Scientist: The target is a DivIVA domain-containing protein from Microbacterium: MTGSGGLTAAEVAGARIPVRRLGSRYDIADVDRFLNECRATLEAWERARATATGLSAGDVATTSFGSPRGFTPGYDADAVDDLLDRIVVRLRELAG

The starting binder is a nanobody, numbered sequentially rather than by an antibody scheme: EVQLVESGGGLVQAGGSLRLSCVASGITKPFGLQAWYRQPPGNERDWVATILKSSTIYADSVKGRFTVSRDNAKNTLYLQMNSLEPEDTATYYCWDSRNEIWGQGTLVTVSS

The two are predicted to dock like this:
Amino acid sequence: MTGSGGLTAAEVAGARIPVRRLGSRYDIADVDRFLNECRATLEAWERARATATGLSAGDVATTSFGSPRGFTPGYDADAVDDLLDRIVVRLRELAG
Amino acid sequence: EVQLVESGGGLVQAGGSLRLSCVASGITKPFGLQAWYRQPPGNERDWVATILKSSTIYADSVKGRFTVSRDNAKNTLYLQMNSLEPEDTATYYCWDSRNEIWGQGTLVTVSS
């Protein structure tokens, strides 16, 4: 039985993460690079039922990003952390 | 200045339990993504567990035996370790992703 789908590769690709110049935030390039890997992993599961050649939930759980200094723009840290949590949940469901 | 201080380590018999604490000081916000790692003697540091906003994730070697939790009011991360095995002997470190900082570690020795 299939329920509603979980987080999709398209949703990760289309995520709009707030950009901040102050407060807790992550380096945009670091986050974009990692989220692209997450998207590719989810896409592989969606298309071919990948065996585990992409990222695991553990890989997401151990990632870290740089923090911009001064007024350099970065992605809102809470929003990124929320998205990572959703990705972890989805990867666990797929490996399950 | 942000500091993480682990405590609760010690000598314990195989099959026993310990609870580790990681107290954060100098932090003005609650924990975000936080983790426990361990470094067995003579080996590289291994990931143990991570606590996210709504999820906890464990390394296969500790799943079912260890539980990570957090008390935001005390700025404290916990690791409950049950059914300890000699292979769990290591220095245990806590880590905070937002500050990119490690604690100094607490030694756990599990005797057979």
């Amino acid at each position: 039985m299939t329920g509603s789908g979980g987080l999709t590769a398209a949703e990760v690709a289309g995520a709009r993460i707030p950009v901040r110049r102050l407060g807790s935030r992550y380096d945009i390039a670091d986050v974009d690079r990692f989220l692209n890997e997450c998207r590719a992993t989810l896409e592989a599961w969606e298309r071919a039922r990948a065996t585990a050649t992409g990222l695991s939930a553990g890989d997401v759980a151990t990632t870290s990003f740089g923090s911009p200094r001064g007024f350099t723009p970065g992605y809102d840290a809470d929003a990124v952390d929320d998205l990572l949590d959703r990705i972890v949940v989805r990867l666990r469901e797929l490996a399950g | 200045e942000v500091q993480l201080v682990e405590s609760g380590g010690g000598l314990v018999q195989a099959g026993g339990s310990l609870r580790l604490s990681c107290v954060a000081s100098g932090i003005t916000k609650p924990f975000g993504l936080q983790a426990w790692y361990r470094q067995p003697p003579g080996n590289e540091r291994d990931w143990v567990a991570t606590i996210l906003k709504s999820s906890t994730i464990y390394a296969d070697s500790v799943k079912g035996r260890f539980t990570v939790s957090r008390d935001n009011a005390k700025n404290t991360l916990y690791l409950q370790m049950n059914s300890l095995e000699p292979e769990d002997t290591a220095t245990y470190y806590c880590w905070d992703s937002r500050n990119e900082i490690w604690g100094q570690g607490t030694l756990v020795t599990v005797s057979s």

Where does it sit?

Colleague: Across two target helices and a neighbouring loop. Its CDR2 meets target Ala61, Asp82, Asp85, Val88 and Arg92, while CDR3 reaches Ser64, Ala77, Asp78 and Asp81. All structures and outcomes here are a model's plausible guesses, not measurements.

Scientist: Call the best design so far the incumbent. If it acquires leucine in place of Thr50 and alanine in place of Ser54, which way does binding move?

Colleague: Sharply downward, the model predicts. In CDR2, Thr50 hydrogen-bonds to target Ala61's backbone and Ser54 to Asp85. Both hydroxyls go, but the variant has no reliable pose, and this trial cannot separate the mutations.

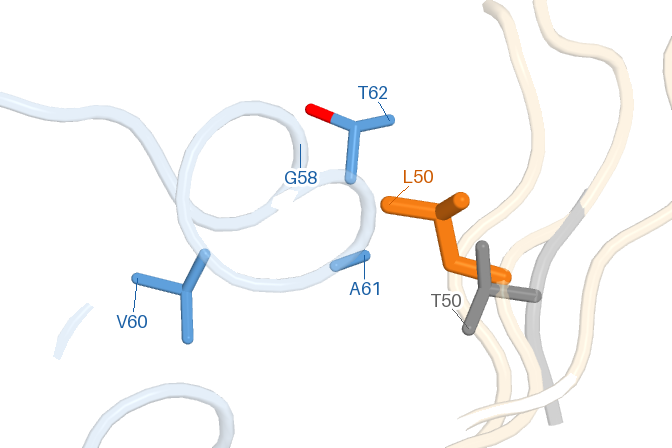
Leucine in place of Thr50, overlaid on the earlier pose near target Ala61, with the old side chain gray, the new orange and target residues blue. Throughout, dashed lines are the polar contacts of just the one model drawn; the text goes by what most predictions agree on, which may be fewer bonds.

Scientist: Evaluate valine in place of Arg98.

Colleague: It is predicted to underperform badly. This CDR3 arginine forms salt bridges with target Asp78 and Asp81. Short, neutral valine cannot, and no convincing pose emerges.

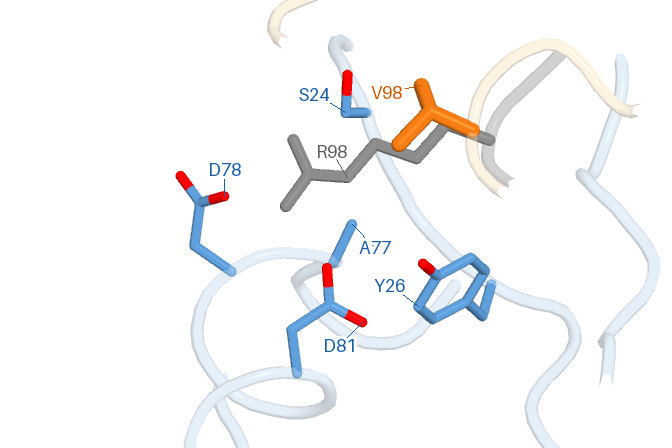
Valine in place of Arg98, overlaid on the earlier pose near target Asp78 and Asp81.

Scientist: Does arginine in place of Leu33 improve complementarity?

Colleague: Yes, predicted binding improves, making this the incumbent. The CDR1 leucine only grazes the target. Arginine pairs with target Asp81, rests against Leu84 and hydrogen-bonds to the Ala61 and Thr63 backbones, so its reach and charge seem well suited.

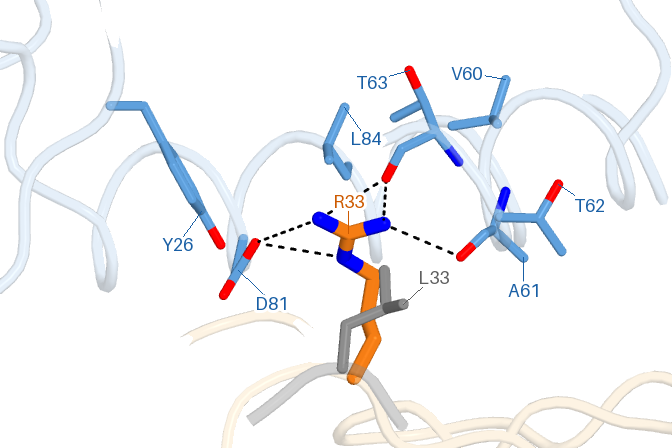
Arginine in place of Leu33, near target Ala61, Thr63 and Asp81.

Scientist: Do glycine in place of Leu52 and lysine in place of Arg98 favour binding or disfavour it?

Colleague: They strongly disfavour it in the model. Glycine gives up CDR2 packing against target Ala61 and Asp85, while lysine keeps the Asp78 bridge but misses Asp81. Either loss could matter.

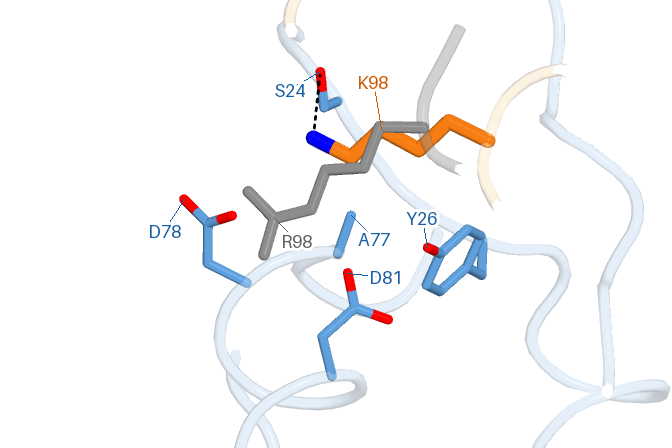
Lysine in place of Arg98, near target Asp78 and Asp81.

Scientist: Tell me if arginine in place of Lys53, with lysine in place of Glu100, compromises binding.

Colleague: It doesn't; predicted binding strengthens, and both carry forward. In CDR2, Arg53 keeps the bridge to target Asp82 and adds Asp78. In CDR3, Lys100 trades a hydrogen bond with target Ser67 for one with Phe65's backbone and lies against Ser64. Extra positive charge plausibly suits this acidic site, though neither mutation is isolated.

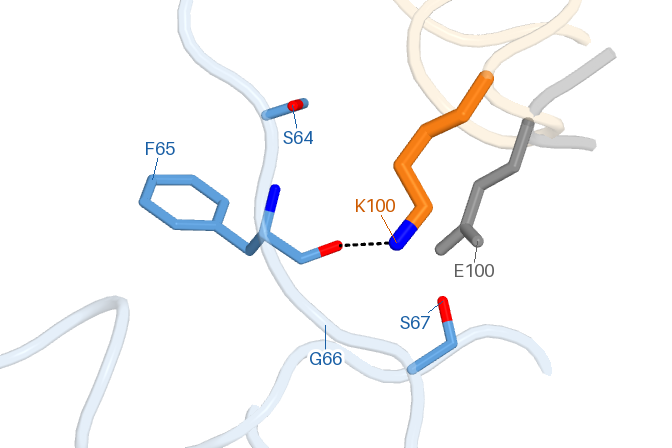
Lysine in place of Glu100, near target Ser64, Phe65 and Ser67.

Scientist: Suppose the incumbent takes glycine in place of Leu52 alone. Where does binding go?

Colleague: Downward, by prediction. Leucine covers target Asp85 and Val88, whereas glycine merely brushes Asp85. Lost packing and a looser loop probably outweigh the hydrogen bonds gained elsewhere.

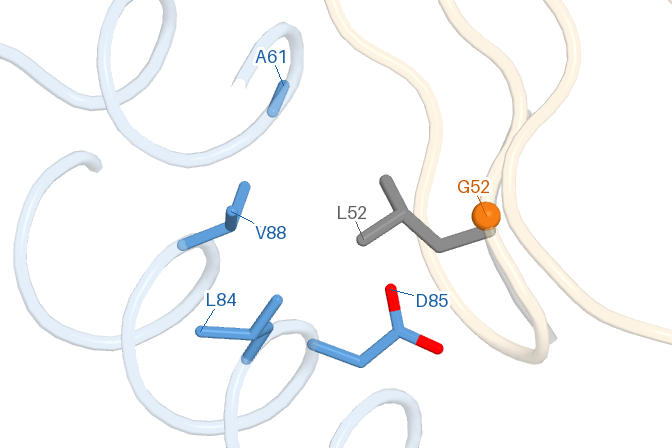
Glycine in place of Leu52, near target Asp85 and Val88.

Scientist: Evaluate glycine in place of Arg53 with tyrosine in place of Lys100.

Colleague: The pair is expected to fall far short of the incumbent. It removes the side chains that bridge target Asp78 and Asp82 and touch Ser64. Lost positive charge may be responsible, but the pose is too uncertain to tell.

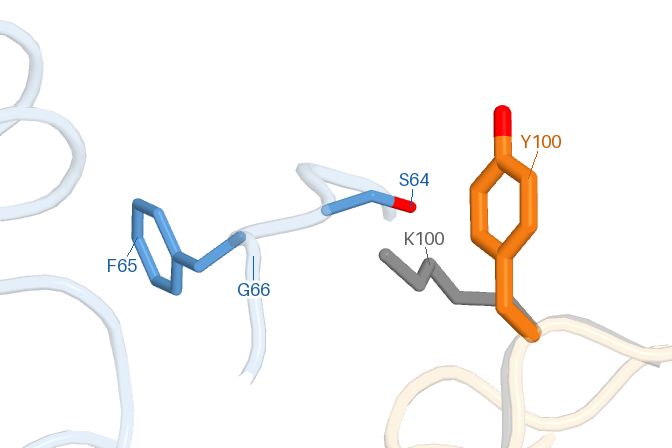
Tyrosine in place of Lys100, near target Ser64 and Phe65.

Scientist: Does histidine in place of Ile57 improve the fit?

Colleague: No, modelled binding worsens greatly. This CDR2 position shifts from target Ala57 to Val88 while keeping Arg92. Polar histidine may suit the patch less well, but the contacts hardly explain so large a drop.

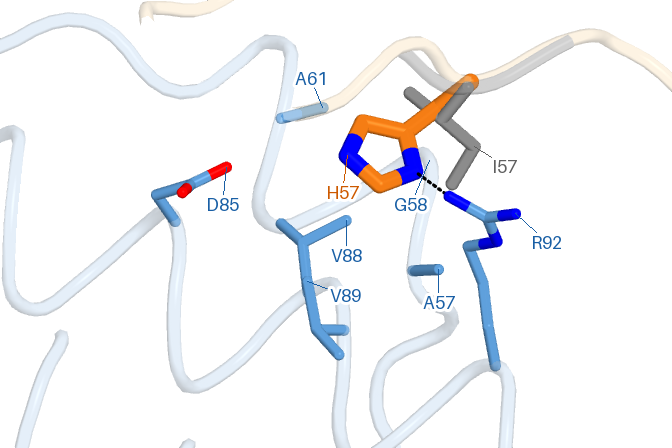
Histidine in place of Ile57, near target Ala57, Val88 and Arg92.

Scientist: Is glutamine in place of Thr50 favourable or unfavourable?

Colleague: Very unfavourable, as computed. Threonine sits against target Ala61, where a longer polar side chain may not fit. The variant has no dependable pose to confirm that.

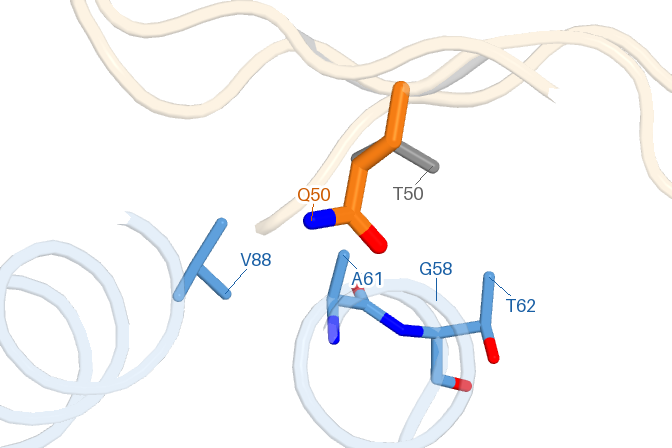
Glutamine in place of Thr50, overlaid on the earlier pose near target Ala61.

Scientist: Tell me if leucine in place of Thr50, with phenylalanine in place of Ser55, compromises binding.

Colleague: No, predicted binding is about level, and the incumbent stays. Leucine still meets target Ala61. In CDR2, phenylalanine exchanges a hydrogen bond to target Asp85 for packing along Asp85, Val88 and Val89, while binder Thr56 loses its bond to target Arg92. Gains and losses may cancel.

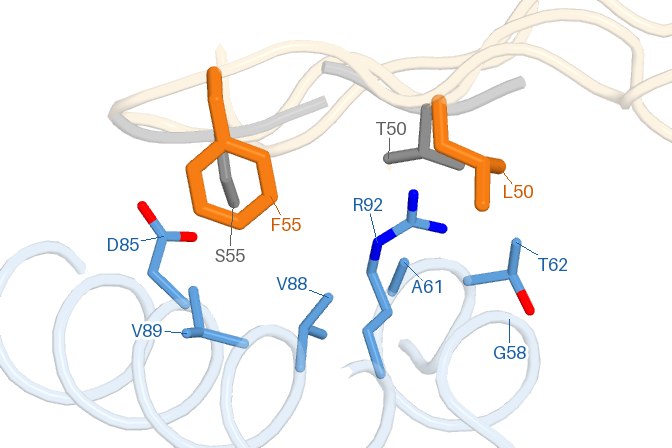
Leucine in place of Thr50 and phenylalanine in place of Ser55, near target Ala61, Asp85 and Val89.

Scientist: With tyrosine in place of Arg33, which way would binding move?

Colleague: Steeply downward, in the prediction. The bridge to target Asp81 and the backbone bonds vanish. The binder adopts a different pose, with tyrosine against target Asp85 and Val88, suggesting that arginine helps set the orientation.

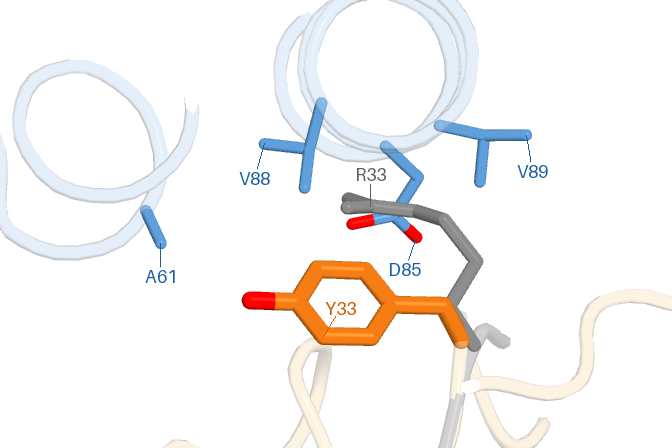
Tyrosine in place of Arg33, near target Asp85 and Val88, with the old binder overlaid on the new pose.

Scientist: Assess histidine in place of Leu52 with asparagine in place of Ser54.

Colleague: They are predicted to trail the incumbent by far. Histidine gains a hydrogen bond to target Asp85 but leaves Val88, and binder positions 54 and 55 both lose their bonds to Asp85. The new bond apparently cannot replace that network.

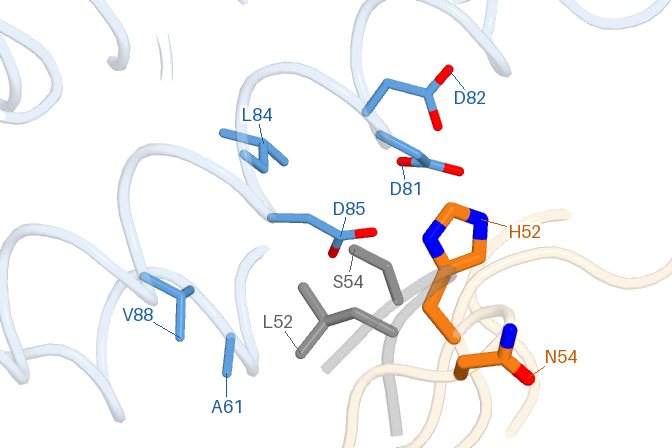
Histidine in place of Leu52 and asparagine in place of Ser54, near target Asp81 and Asp85.

Scientist: Does glycine in place of Ser55 improve complementarity?

Colleague: No, computed binding worsens. Serine hydrogen-bonds to target Asp85, while glycine makes no lasting contact. Binder Leu52 also slips off Asp85, so the serine may help steady the loop.

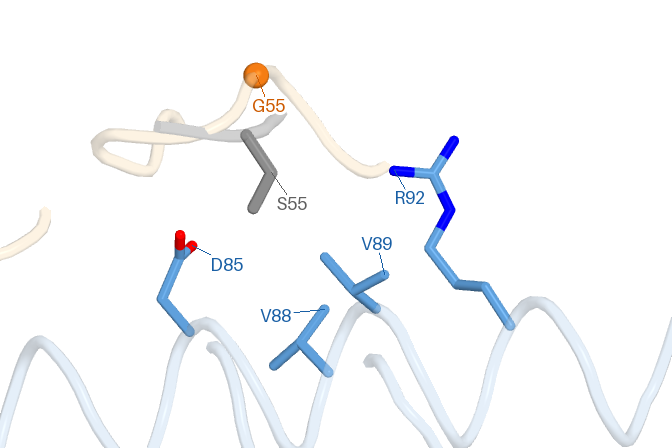
Glycine in place of Ser55, near target Asp85.

Scientist: Do tyrosine in place of Leu52 and asparagine in place of Arg53 help or hinder binding?

Colleague: They hinder it severely, the model suggests. Tyrosine leaves target Val88 and hydrogen-bonds to Asp82, but neutral asparagine forfeits the Asp78 and Asp82 bridges. Binder Ser54 also releases target Asp85. Both mutations may contribute.

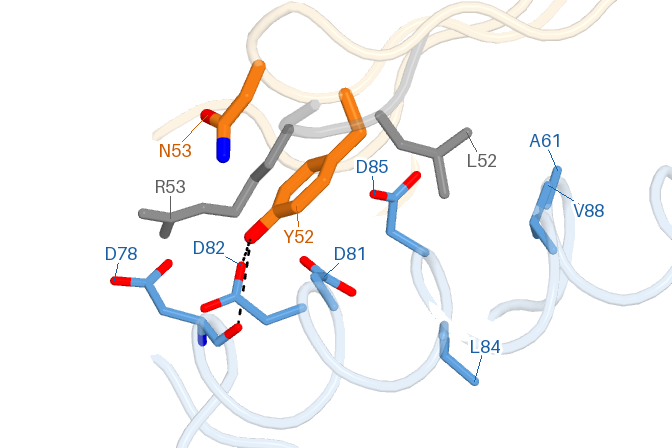
Tyrosine in place of Leu52 and asparagine in place of Arg53, near target Asp78, Asp82 and Asp85.

Scientist: Tell me if phenylalanine in place of Arg53 compromises binding.

Colleague: Yes, predicted binding suffers heavily. The ring lies against target Asp81 and Asp82, but the salt bridges are gone. As a lone mutation, it suggests that bulk cannot substitute for charge here.

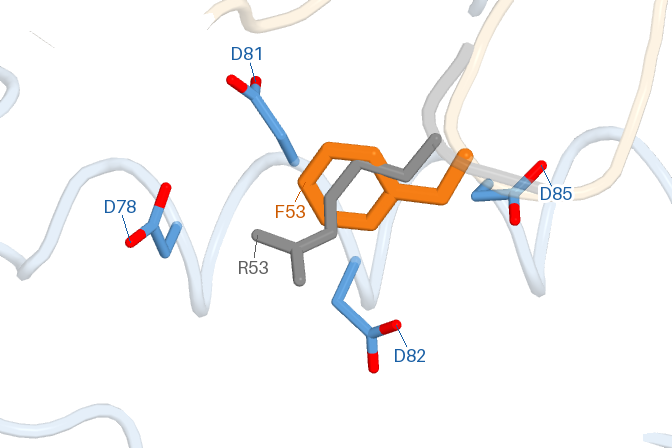
Phenylalanine in place of Arg53, near target Asp78, Asp81 and Asp82.

Scientist: If the incumbent acquires phenylalanine in place of Thr50, where does binding head?

Colleague: Far downward, as modelled. The ring keeps target Ala61 and adds Thr62, but binder Ile57 leaves target Ala57, and binder Trp95 and Lys100 leave target Ser64. Its bulk may wedge the surfaces apart.

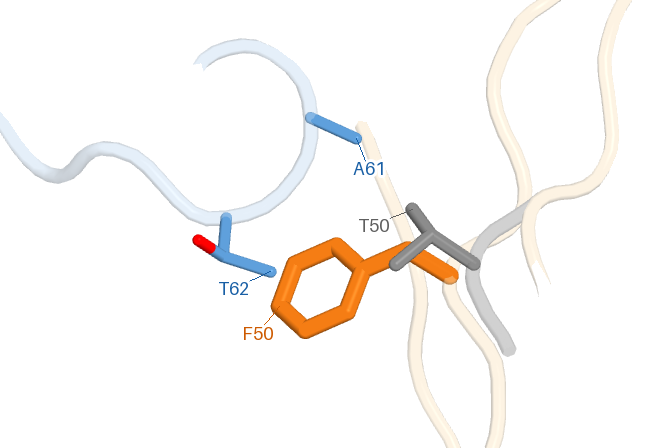
Phenylalanine in place of Thr50, near target Ala61 and Thr62.

Scientist: How does threonine in place of Arg33 compare with the incumbent?

Colleague: It is expected to do far worse. Threonine is uncharged and probably too short to link target Asp81 with the Ala61 and Thr63 backbones. The model cannot place this variant reliably.

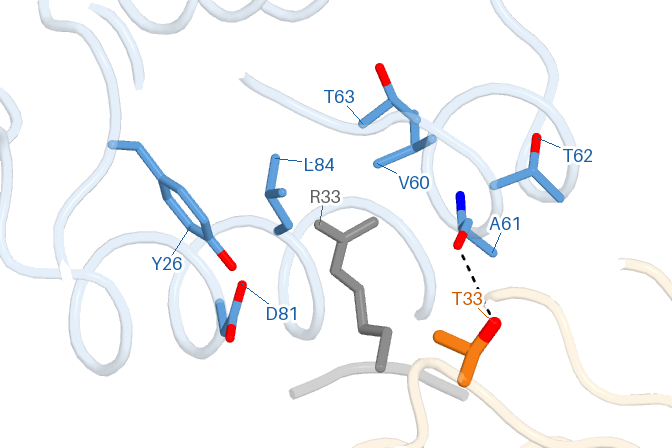
Threonine in place of Arg33, overlaid on the earlier pose near target Ala61, Thr63 and Asp81.

Scientist: Does histidine in place of Ser97 improve the fit?

Colleague: Yes, predicted binding improves greatly, and it joins the incumbent. Like serine, this CDR3 histidine only skims target Tyr26, Thr63 and Ser64, now also Ala61 and Thr62, which explains little. The benefit may be indirect: binder Lys29 gains a bridge to target Asp78, and binder Arg33 a hydrogen bond to target Tyr26, although some packing is lost.

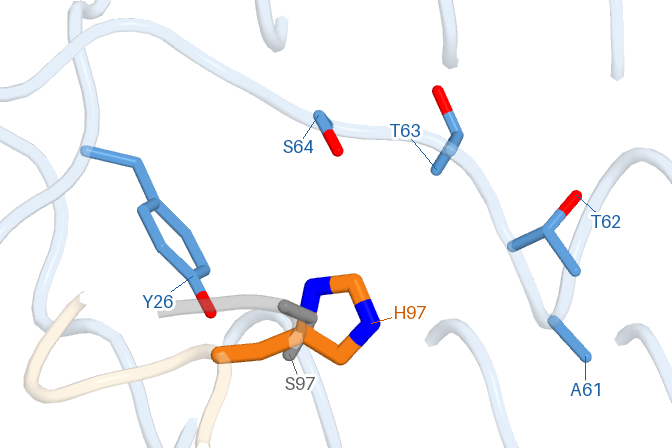
Histidine in place of Ser97, near target Tyr26, Thr63 and Ser64.

Scientist: Does tryptophan in place of Arg33 favour binding or disfavour it?

Colleague: It disfavours it, by prediction. Tryptophan spreads across target Tyr26, Thr63, Phe65, Asp81 and Leu84, but that packing apparently repays only part of arginine's lost salt bridge and hydrogen bonds.

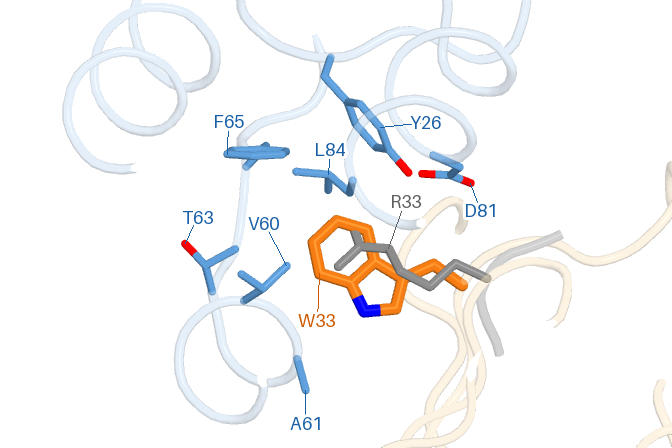
Tryptophan in place of Arg33, near target Tyr26, Phe65 and Asp81.

Scientist: Which design comes out best overall?

Colleague: The one with arginine in place of Leu33 and of Lys53, histidine in place of Ser97 and lysine in place of Glu100. It is predicted to bind far better than the start, with a confidently modelled interface: EVQLVESGGGLVQAGGSLRLSCVASGITKPFGRQAWYRQPPGNERDWVATILRSSTIYADSVKGRFTVSRDNAKNTLYLQMNSLEPEDTATYYCWDHRNKIWGQGTLVTVSS

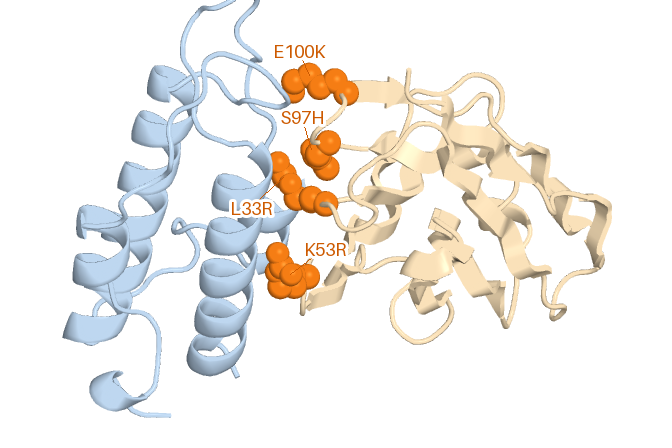
The final complex, with the target pale blue, the binder pale orange and the mutated side chains as orange spheres.

Scientist: So what does this target want from a binder?

Colleague: The predictions favour positive charge facing its acidic helix. Binder Arg33 pairs with target Asp81 while bonding to Tyr26 and nearby backbone, binder Arg53 pairs with Asp82, and binder Lys29 and Arg98 with Asp78. They also favour small hydrogen-bonding residues, binder Ser54 and Ser55, around target Asp85, flanked by aliphatic packing from binder Leu52 and Ile57. Beside the target loop, they prefer histidine at binder position 97 and possibly lysine at 100.

They argue against neutral replacements for the interface arginines, even large aromatic ones, against glycine at binder position 52 or 55, and against histidine at 57. At binder position 50, threonine suits and leucine is tolerated alongside Phe55, while glutamine and phenylalanine are best avoided.